Side-chain substitutions in a minibinder for 6-phosphogluconolactonase

The target was 6-phosphogluconolactonase from Alphaproteobacteria.

Target sequence: MELVTYPDSEMMMIEVAQRLAGELRQRLSQGEEASIAVSGGRTPGPIFDALSAADLDWDRVSVLLTDERWVPEDSPRSNTRLVRERLLTGRAAAARFLPMYCDAPSPEEGIPRLVPAIAEVLPLTTCLLGMGEDMHTASIFPGADNLAEALTGETILVPIRAPAAPEPRLTLSAAVLAGALARHLVITGPEKREALERARSLPPRRPPSRPS

Starting binder sequence: SIPIPLIAAIITLAQAQLKGAKLDDIIEVEGKRMTIKELMELLEENGFELHLYADDEDEDEERNVVVSIKKKR

Backbone model:
Amino acid sequence: MELVTYPDSEMMMIEVAQRLAGELRQRLSQGEEASIAVSGGRTPGPIFDALSAADLDWDRVSVLLTDERWVPEDSPRSNTRLVRERLLTGRAAAARFLPMYCDAPSPEEGIPRLVPAIAEVLPLTTCLLGMGEDMHTASIFPGADNLAEALTGETILVPIRAPAAPEPRLTLSAAVLAGALARHLVITGPEKREALERARSLPPRRPPSRPS
Amino acid sequence: SIPIPLIAAIITLAQAQLKGAKLDDIIEVEGKRMTIKELMELLEENGFELHLYADDEDEDEERNVVVSIKKKR
């Protein structure tokens, strides 16, 4: 057990990328194919930049998402778009991408087309989890209609609809994420977000607590 | 397997670390109350390695935390 403090977020994100690459490398060195699930959102971009440059046998790596919005890839809300732009470049361009979106009218109708490729690469070698502004991992927890199945079920993909989200989503189940050989959860503090909101709304600024 | 859902454990640890919690602070995971130290020991006893990372704390800048849980060989 160890707490490591980094001078800035960029150095911490490089370390996360190095850990992900090391876990992939370890799996590949055993003669196995490797798989990684990644989250979208604002935090993983620097991790993707560093990871995409890693010296791995990327043609033996499958890349998939932890969750996806039910939108076409050309949407700015698509996690596939982010992954293709930031992760599947450079050396990592050789990786196989496994989609969590298809042109079916709903996530439920798309699941039978999407599950078989994902199932073939389980257990995941590693995964990168993030949290949205609602303080829960990806799409899994916040008021979602299939929350119990996402947390406790044996299914691989779970459709999720949340009251505040403009579109439905698919997520990997908690069982798939718990079955991974490694997982890394990256989050930002709600205090930083609340401070930004106060500055925009012009109330008196609350004094910060300062550790020495 | 461990007696606590692993995904609930990683989320709880990350939220606690973000708030600057200490090893003796009590947390609740799926209705079970324990210290952070007890949760970390439970995970390690069940074959997991834990690593905790944070960036340098500055209340005028964004702080990020990472919790990593990996199966031991």

All structures and binding effects described here were computed, and none was measured.

In round one, the binder variant with p.Leu52Met and p.Arg73Gln behaved as an improved binder in the predictions. In strand 3, Met52 kept leucine's backbone hydrogen bonds to target Glu2 and Val4, but leaned on target Met1 instead of Leu3. At the binder's tail, Arg73 had lacked a steady partner, whereas Gln73 hydrogen-bonded to target Gln26. Either change could have helped, and both entered the working design.

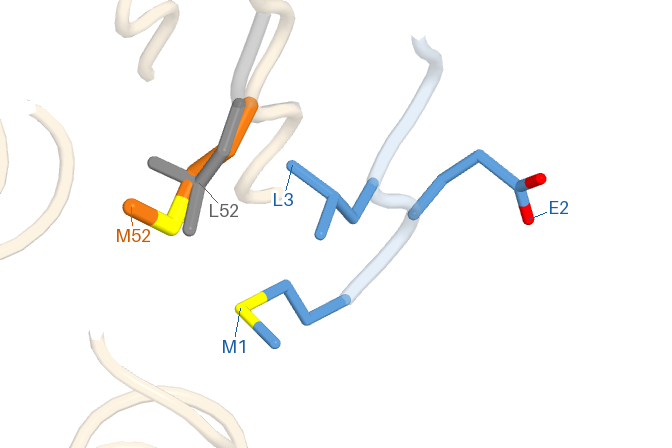
Binder p.Leu52Met, with the old side chain in gray, the new one in orange, and target Met1, Glu2 and Leu3 in blue. Only one of the repeated predictions is pictured each time, with dashes for its possible hydrogen bonds; some don't hold up in repeat predictions, and the text doesn't count them.

When round two applied p.Asp55Ser and p.Ser68His to the working design, predicted binding fell sharply. In strand 3, Ser55 lost aspartate's contact with target Asp8. In strand 4, His68 still hydrogen-bonded to target His184 and added a bond to target Glu23, but binder Lys70 lost its salt bridge to that glutamate. Histidine may have competed with the lysine, although neither substitution was tested alone. Both were dropped.

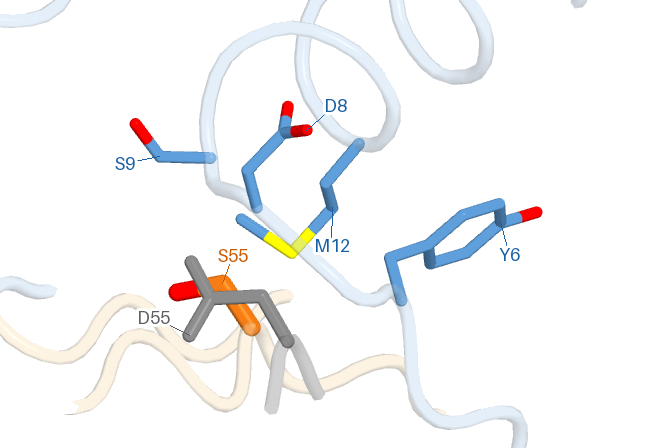
Binder p.Asp55Ser beside target Tyr6, Asp8, Ser9 and Met12.

The computed outcome of round three, p.Ile7Leu with p.Val65Ala, was a complex of about the same stability. In helix 1, Leu7 kept target Ala174 and Leu177 and also reached Phe141. In strand 4, Ala65 gave up valine's packing against target Ile187 but retained the backbone hydrogen bond. A gain may have offset a loss, and neither change was kept.

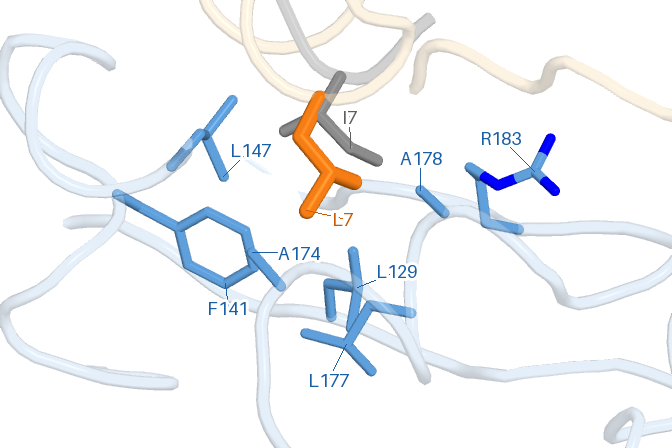
Binder p.Ile7Leu among target Phe141, Ala174, Leu177 and Ala178.

When the binder took on p.Glu57Gln in round four, the result was an improvement in predicted binding. This loop residue still touched target Asp8 and bonded to the backbone of Ser9, and now rested against Ser9 too. Glutamine resembles glutamate without the charge, so it probably eased repulsion from the aspartate. Binder Asp56 also gained a salt bridge to target Lys192. The substitution joined the working design.

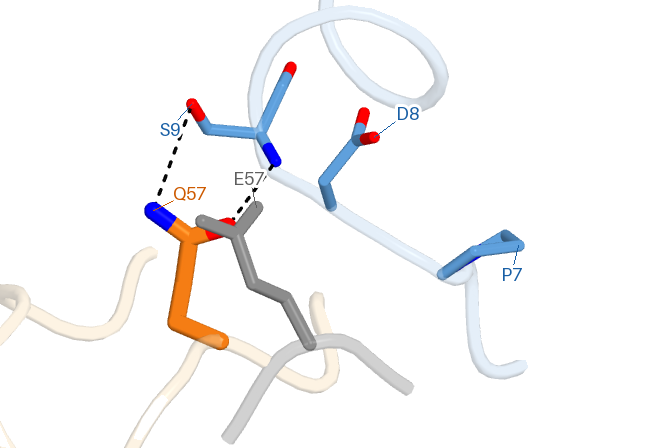
Binder p.Glu57Gln next to target Pro7, Asp8 and Ser9.

Round five's variant, p.Ile10Asn, was modelled as a severely compromised binder. From helix 1, Ile10 had lain against target Arg183 and Leu185, while asparagine reached only Leu185. A polar amide was probably a poor match for a leucine and the hydrocarbon stem of an arginine. Isoleucine stayed.

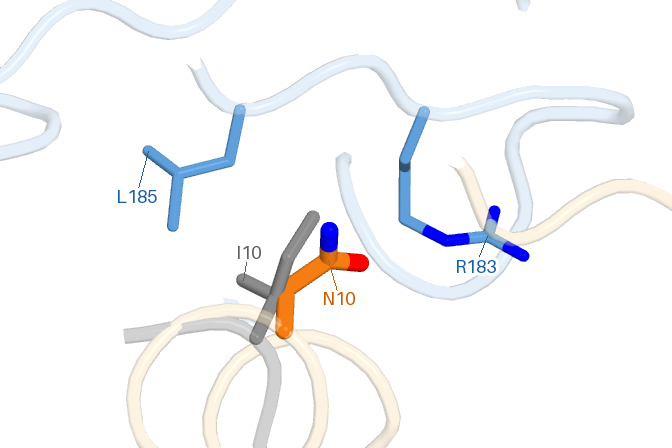
Binder p.Ile10Asn with target Arg183 and Leu185.

With p.Tyr53Phe applied in round six, predicted binding stayed flat. The strand 3 ring still sat against target Val4, Tyr6, Met12 and Arg19, although its hydrogen bond to Arg19 vanished. Elsewhere, binder Asn64 gained one to target Ser9. The ring seemed to matter more than its hydroxyl, and the working design kept tyrosine.

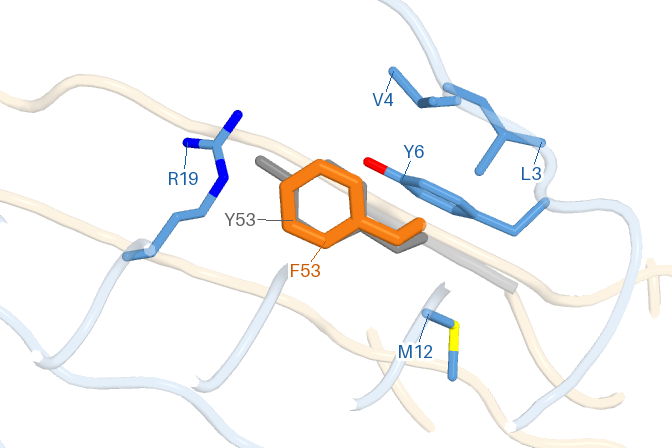
Binder p.Tyr53Phe among target Val4, Tyr6, Met12 and Arg19.

In round seven, the predicted outcome of p.Leu6Tyr with p.Glu62Gln was a greatly destabilized complex. In helix 1, Leu6 had only grazed target Ala178 and Arg183, whereas tyrosine pressed against Leu147 and Arg183 and bonded to the Ala178 backbone. In strand 4, Gln62 extended its contacts from target Thr188 through Glu191. However, binder Ala14 and Leu18 lost target Leu185 and Ile187, respectively, suggesting a less well seated helix. The pair was discarded.

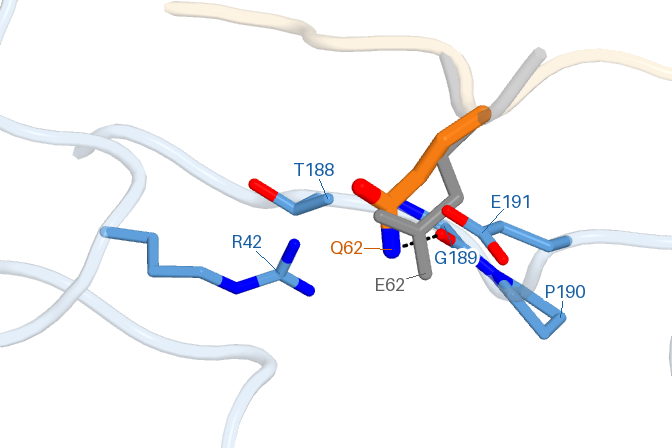
Binder p.Glu62Gln alongside target Thr188, Gly189, Pro190 and Glu191.

Giving the binder p.Asn64Ser in round eight produced no real change in computed binding. Asn64, in strand 4, had touched target Met12 and Met13 and hydrogen-bonded to Thr188, while the shorter serine merely brushed them. Those contacts apparently contributed little overall, but serine offered no advantage and was not adopted.

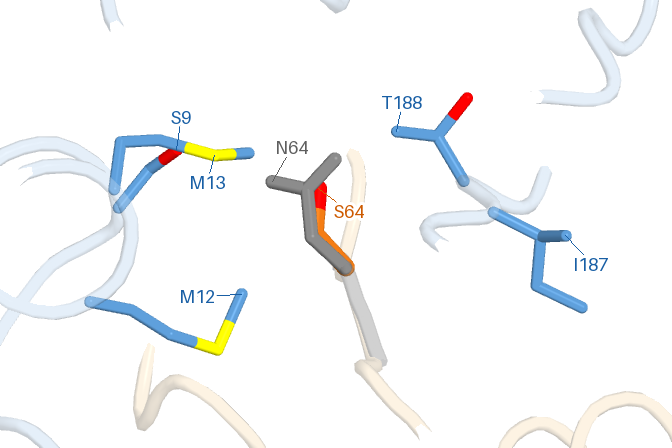
Binder p.Asn64Ser near target Met12, Met13 and Thr188.

The round nine variant, p.Leu6Ile with p.Leu23Tyr, was predicted to bind about as well as the working design. Binder Ile6 settled more firmly against target Arg183, and loop residue Tyr23 bonded to the backbone of target Met1, which leucine had hardly reached. The closer contacts brought no evident benefit, and both leucines remained.

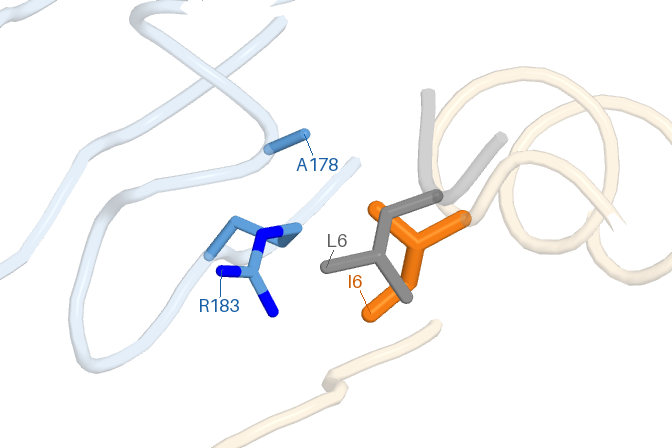
Binder p.Leu6Ile beside target Ala178 and Arg183.

When p.Ala14Glu and p.Glu59Leu were applied in round ten, modelled binding dropped steeply. In helix 1, Ala14 had nestled against target Leu185 and Ile187, but glutamate formed a salt bridge with target Lys192 instead. In the binder's loop, Leu59 lost glutamate's backbone bonds to target Lys192 and Arg193 and its salt bridge to Arg193. The binder also shifted position. Either charge at a hydrophobic site or the loss of a polar anchor could have been responsible, and neither substitution survived.

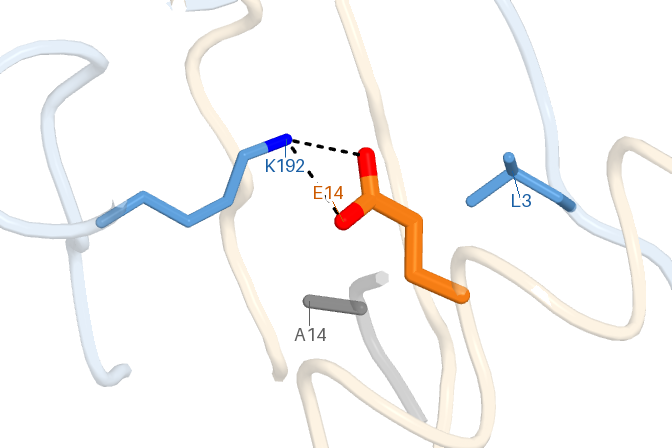
Binder p.Ala14Glu with target Leu3 and Lys192, the old binder superimposed on the new pose.

The expected outcome of round eleven, p.Met52Trp with p.Glu62His, was a less stable complex. Binder Trp52 retained the backbone bond to target Val4 and added contact with Leu3, while binder His62 lost target Thr188 and only skimmed Gly189. The salt bridge from binder Asp56 to target Lys192 also disappeared. The contacts did not single out a cause, and both changes were set aside.

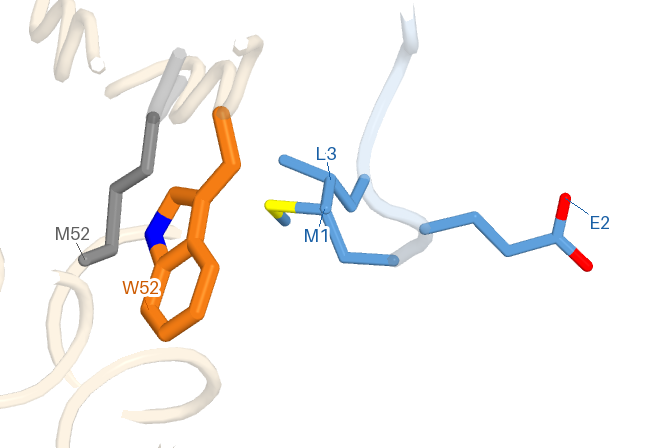
Binder p.Met52Trp next to target Met1, Glu2 and Leu3.

When the binder took on p.Ile11Val and p.Glu59Asp in round twelve, predicted binding was essentially unchanged. In helix 1, valine met target Leu185 as isoleucine had. Binder Asp59 lost the salt bridge to target Arg193 but preserved the backbone bonds to Lys192 and Arg193, hinting that these mattered more. The working design stayed as it was.

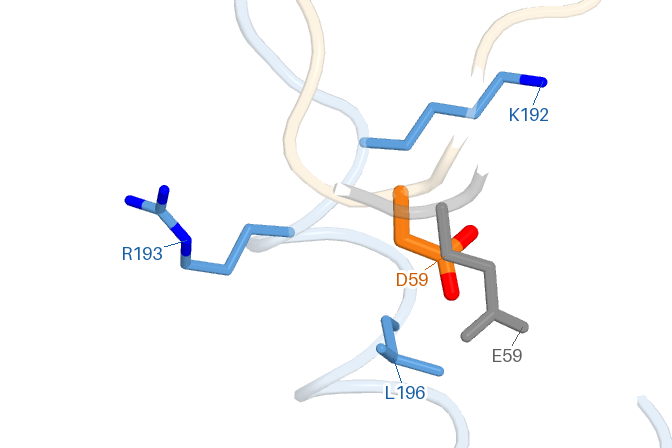
Binder p.Glu59Asp near target Lys192, Arg193 and Leu196.

In round thirteen, variant p.Pro5Asn behaved in the predictions as an equal of the working design. The loop proline had made no lasting target contact, while asparagine hydrogen-bonded to the backbone of target Leu151. That bond may simply have replaced one to water. It was not carried forward.

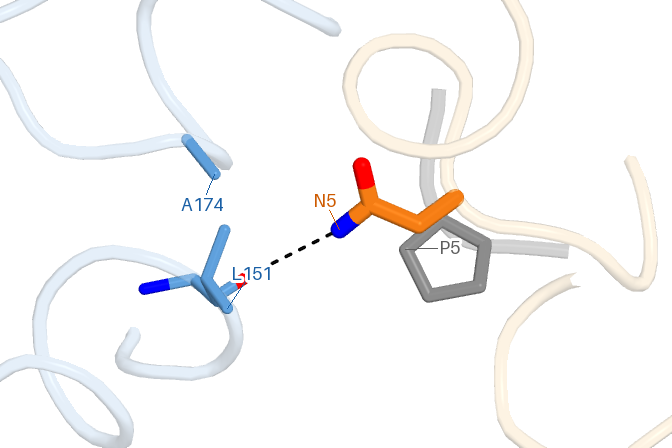
Binder p.Pro5Asn with target Leu151 and Ala174.

With p.Ile7Tyr applied in round fourteen, computed binding went down. Binder Ile7 had fitted against target Ala174, Leu177 and Ala178. Tyrosine kept only Ala174 of these and reached target Ile140 and Leu151. The binder shifted, and its Ile11 and Ala14 lost target Leu185 and Ile187, respectively. Since leucine had been tolerated here, the ring was probably too bulky. Isoleucine was retained.

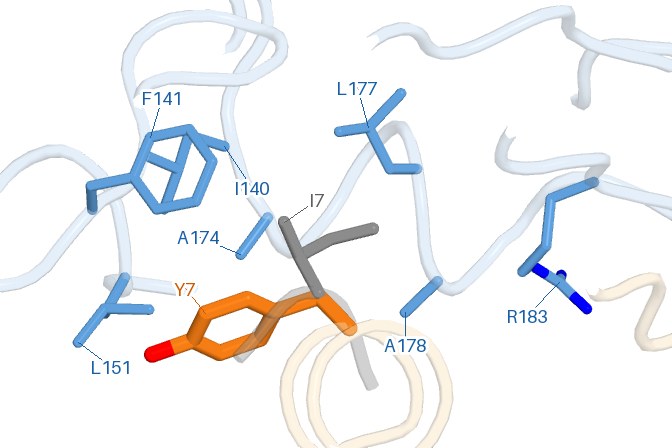
Binder p.Ile7Tyr among target Ile140, Leu151, Ala174, Leu177 and Ala178.

The modelled outcome of round fifteen, p.Leu6Phe, was a much less stable complex. Phenylalanine pressed against target Ala178 and Arg183, which leucine had only grazed, while binder Ile7 lost its hold on Ala178. The ring may have crowded its neighbour, though so small a contact change hardly explained so large a drop. Trouble with aromatic bulk would also fit the earlier tyrosine and isoleucine variants here. The substitution was rejected.

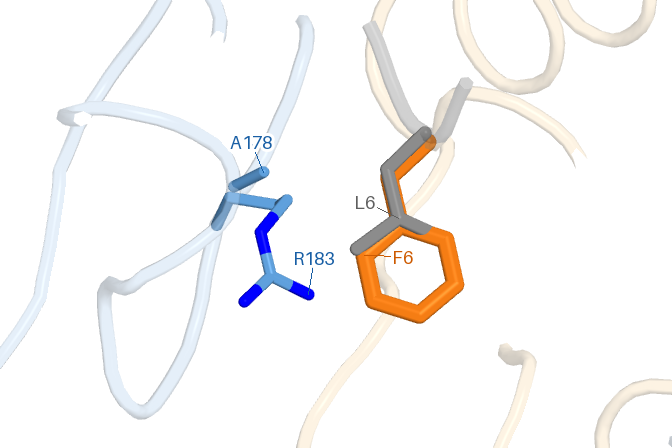
Binder p.Leu6Phe beside target Ala178 and Arg183.

The best design overall was therefore the one from round four, carrying p.Leu52Met, p.Glu57Gln and p.Arg73Gln. It was predicted to bind better than the starting design, with a confidently modelled interface.

Final binder sequence: SIPIPLIAAIITLAQAQLKGAKLDDIIEVEGKRMTIKELMELLEENGFELHMYADDQDEDEERNVVVSIKKKQ

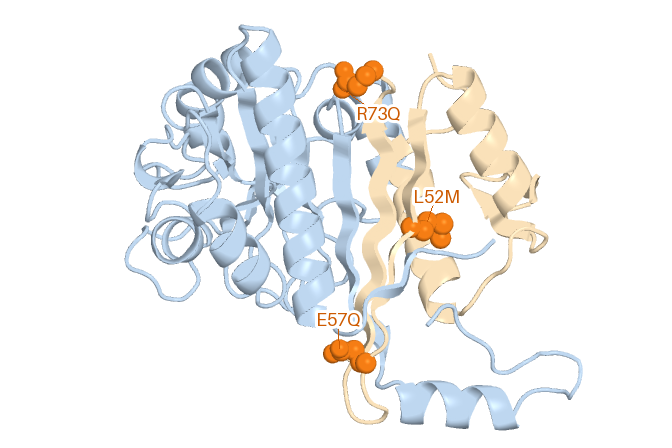
The final complex, with the target in pale blue, the binder in pale orange, and side chains that differ from the start as orange spheres.

So what did this target want from a binder? The predictions favored backbone pairing along two target segments, with binder residues 52, 54 and 56 meeting target Val4 and Tyr6, and alternate binder residues from 59 to 71 following the target from Arg193 back to Leu181. Beside these, they favored a compact hydrophobic face on helix 1, with aliphatic side chains at binder positions 6, 7, 10 and 11 and probably a small one at 14. At binder position 53 either aromatic ring tested served, and at 57 a neutral amide was preferred beside target Asp8. Binder Met52 and Gln73 were supported only as a pair.

The predictions argued against aromatic rings at binder positions 6 and 7, a polar amide at 10 and a negative charge at 57. Less certainly, since the changes came in pairs, they discouraged charge at 14, leucine at 59 and disturbing the salt bridge from binder Lys70 to target Glu23. Extra contacts alone were a poor guide to predicted binding, particularly when helix 1 lost some of its existing packing.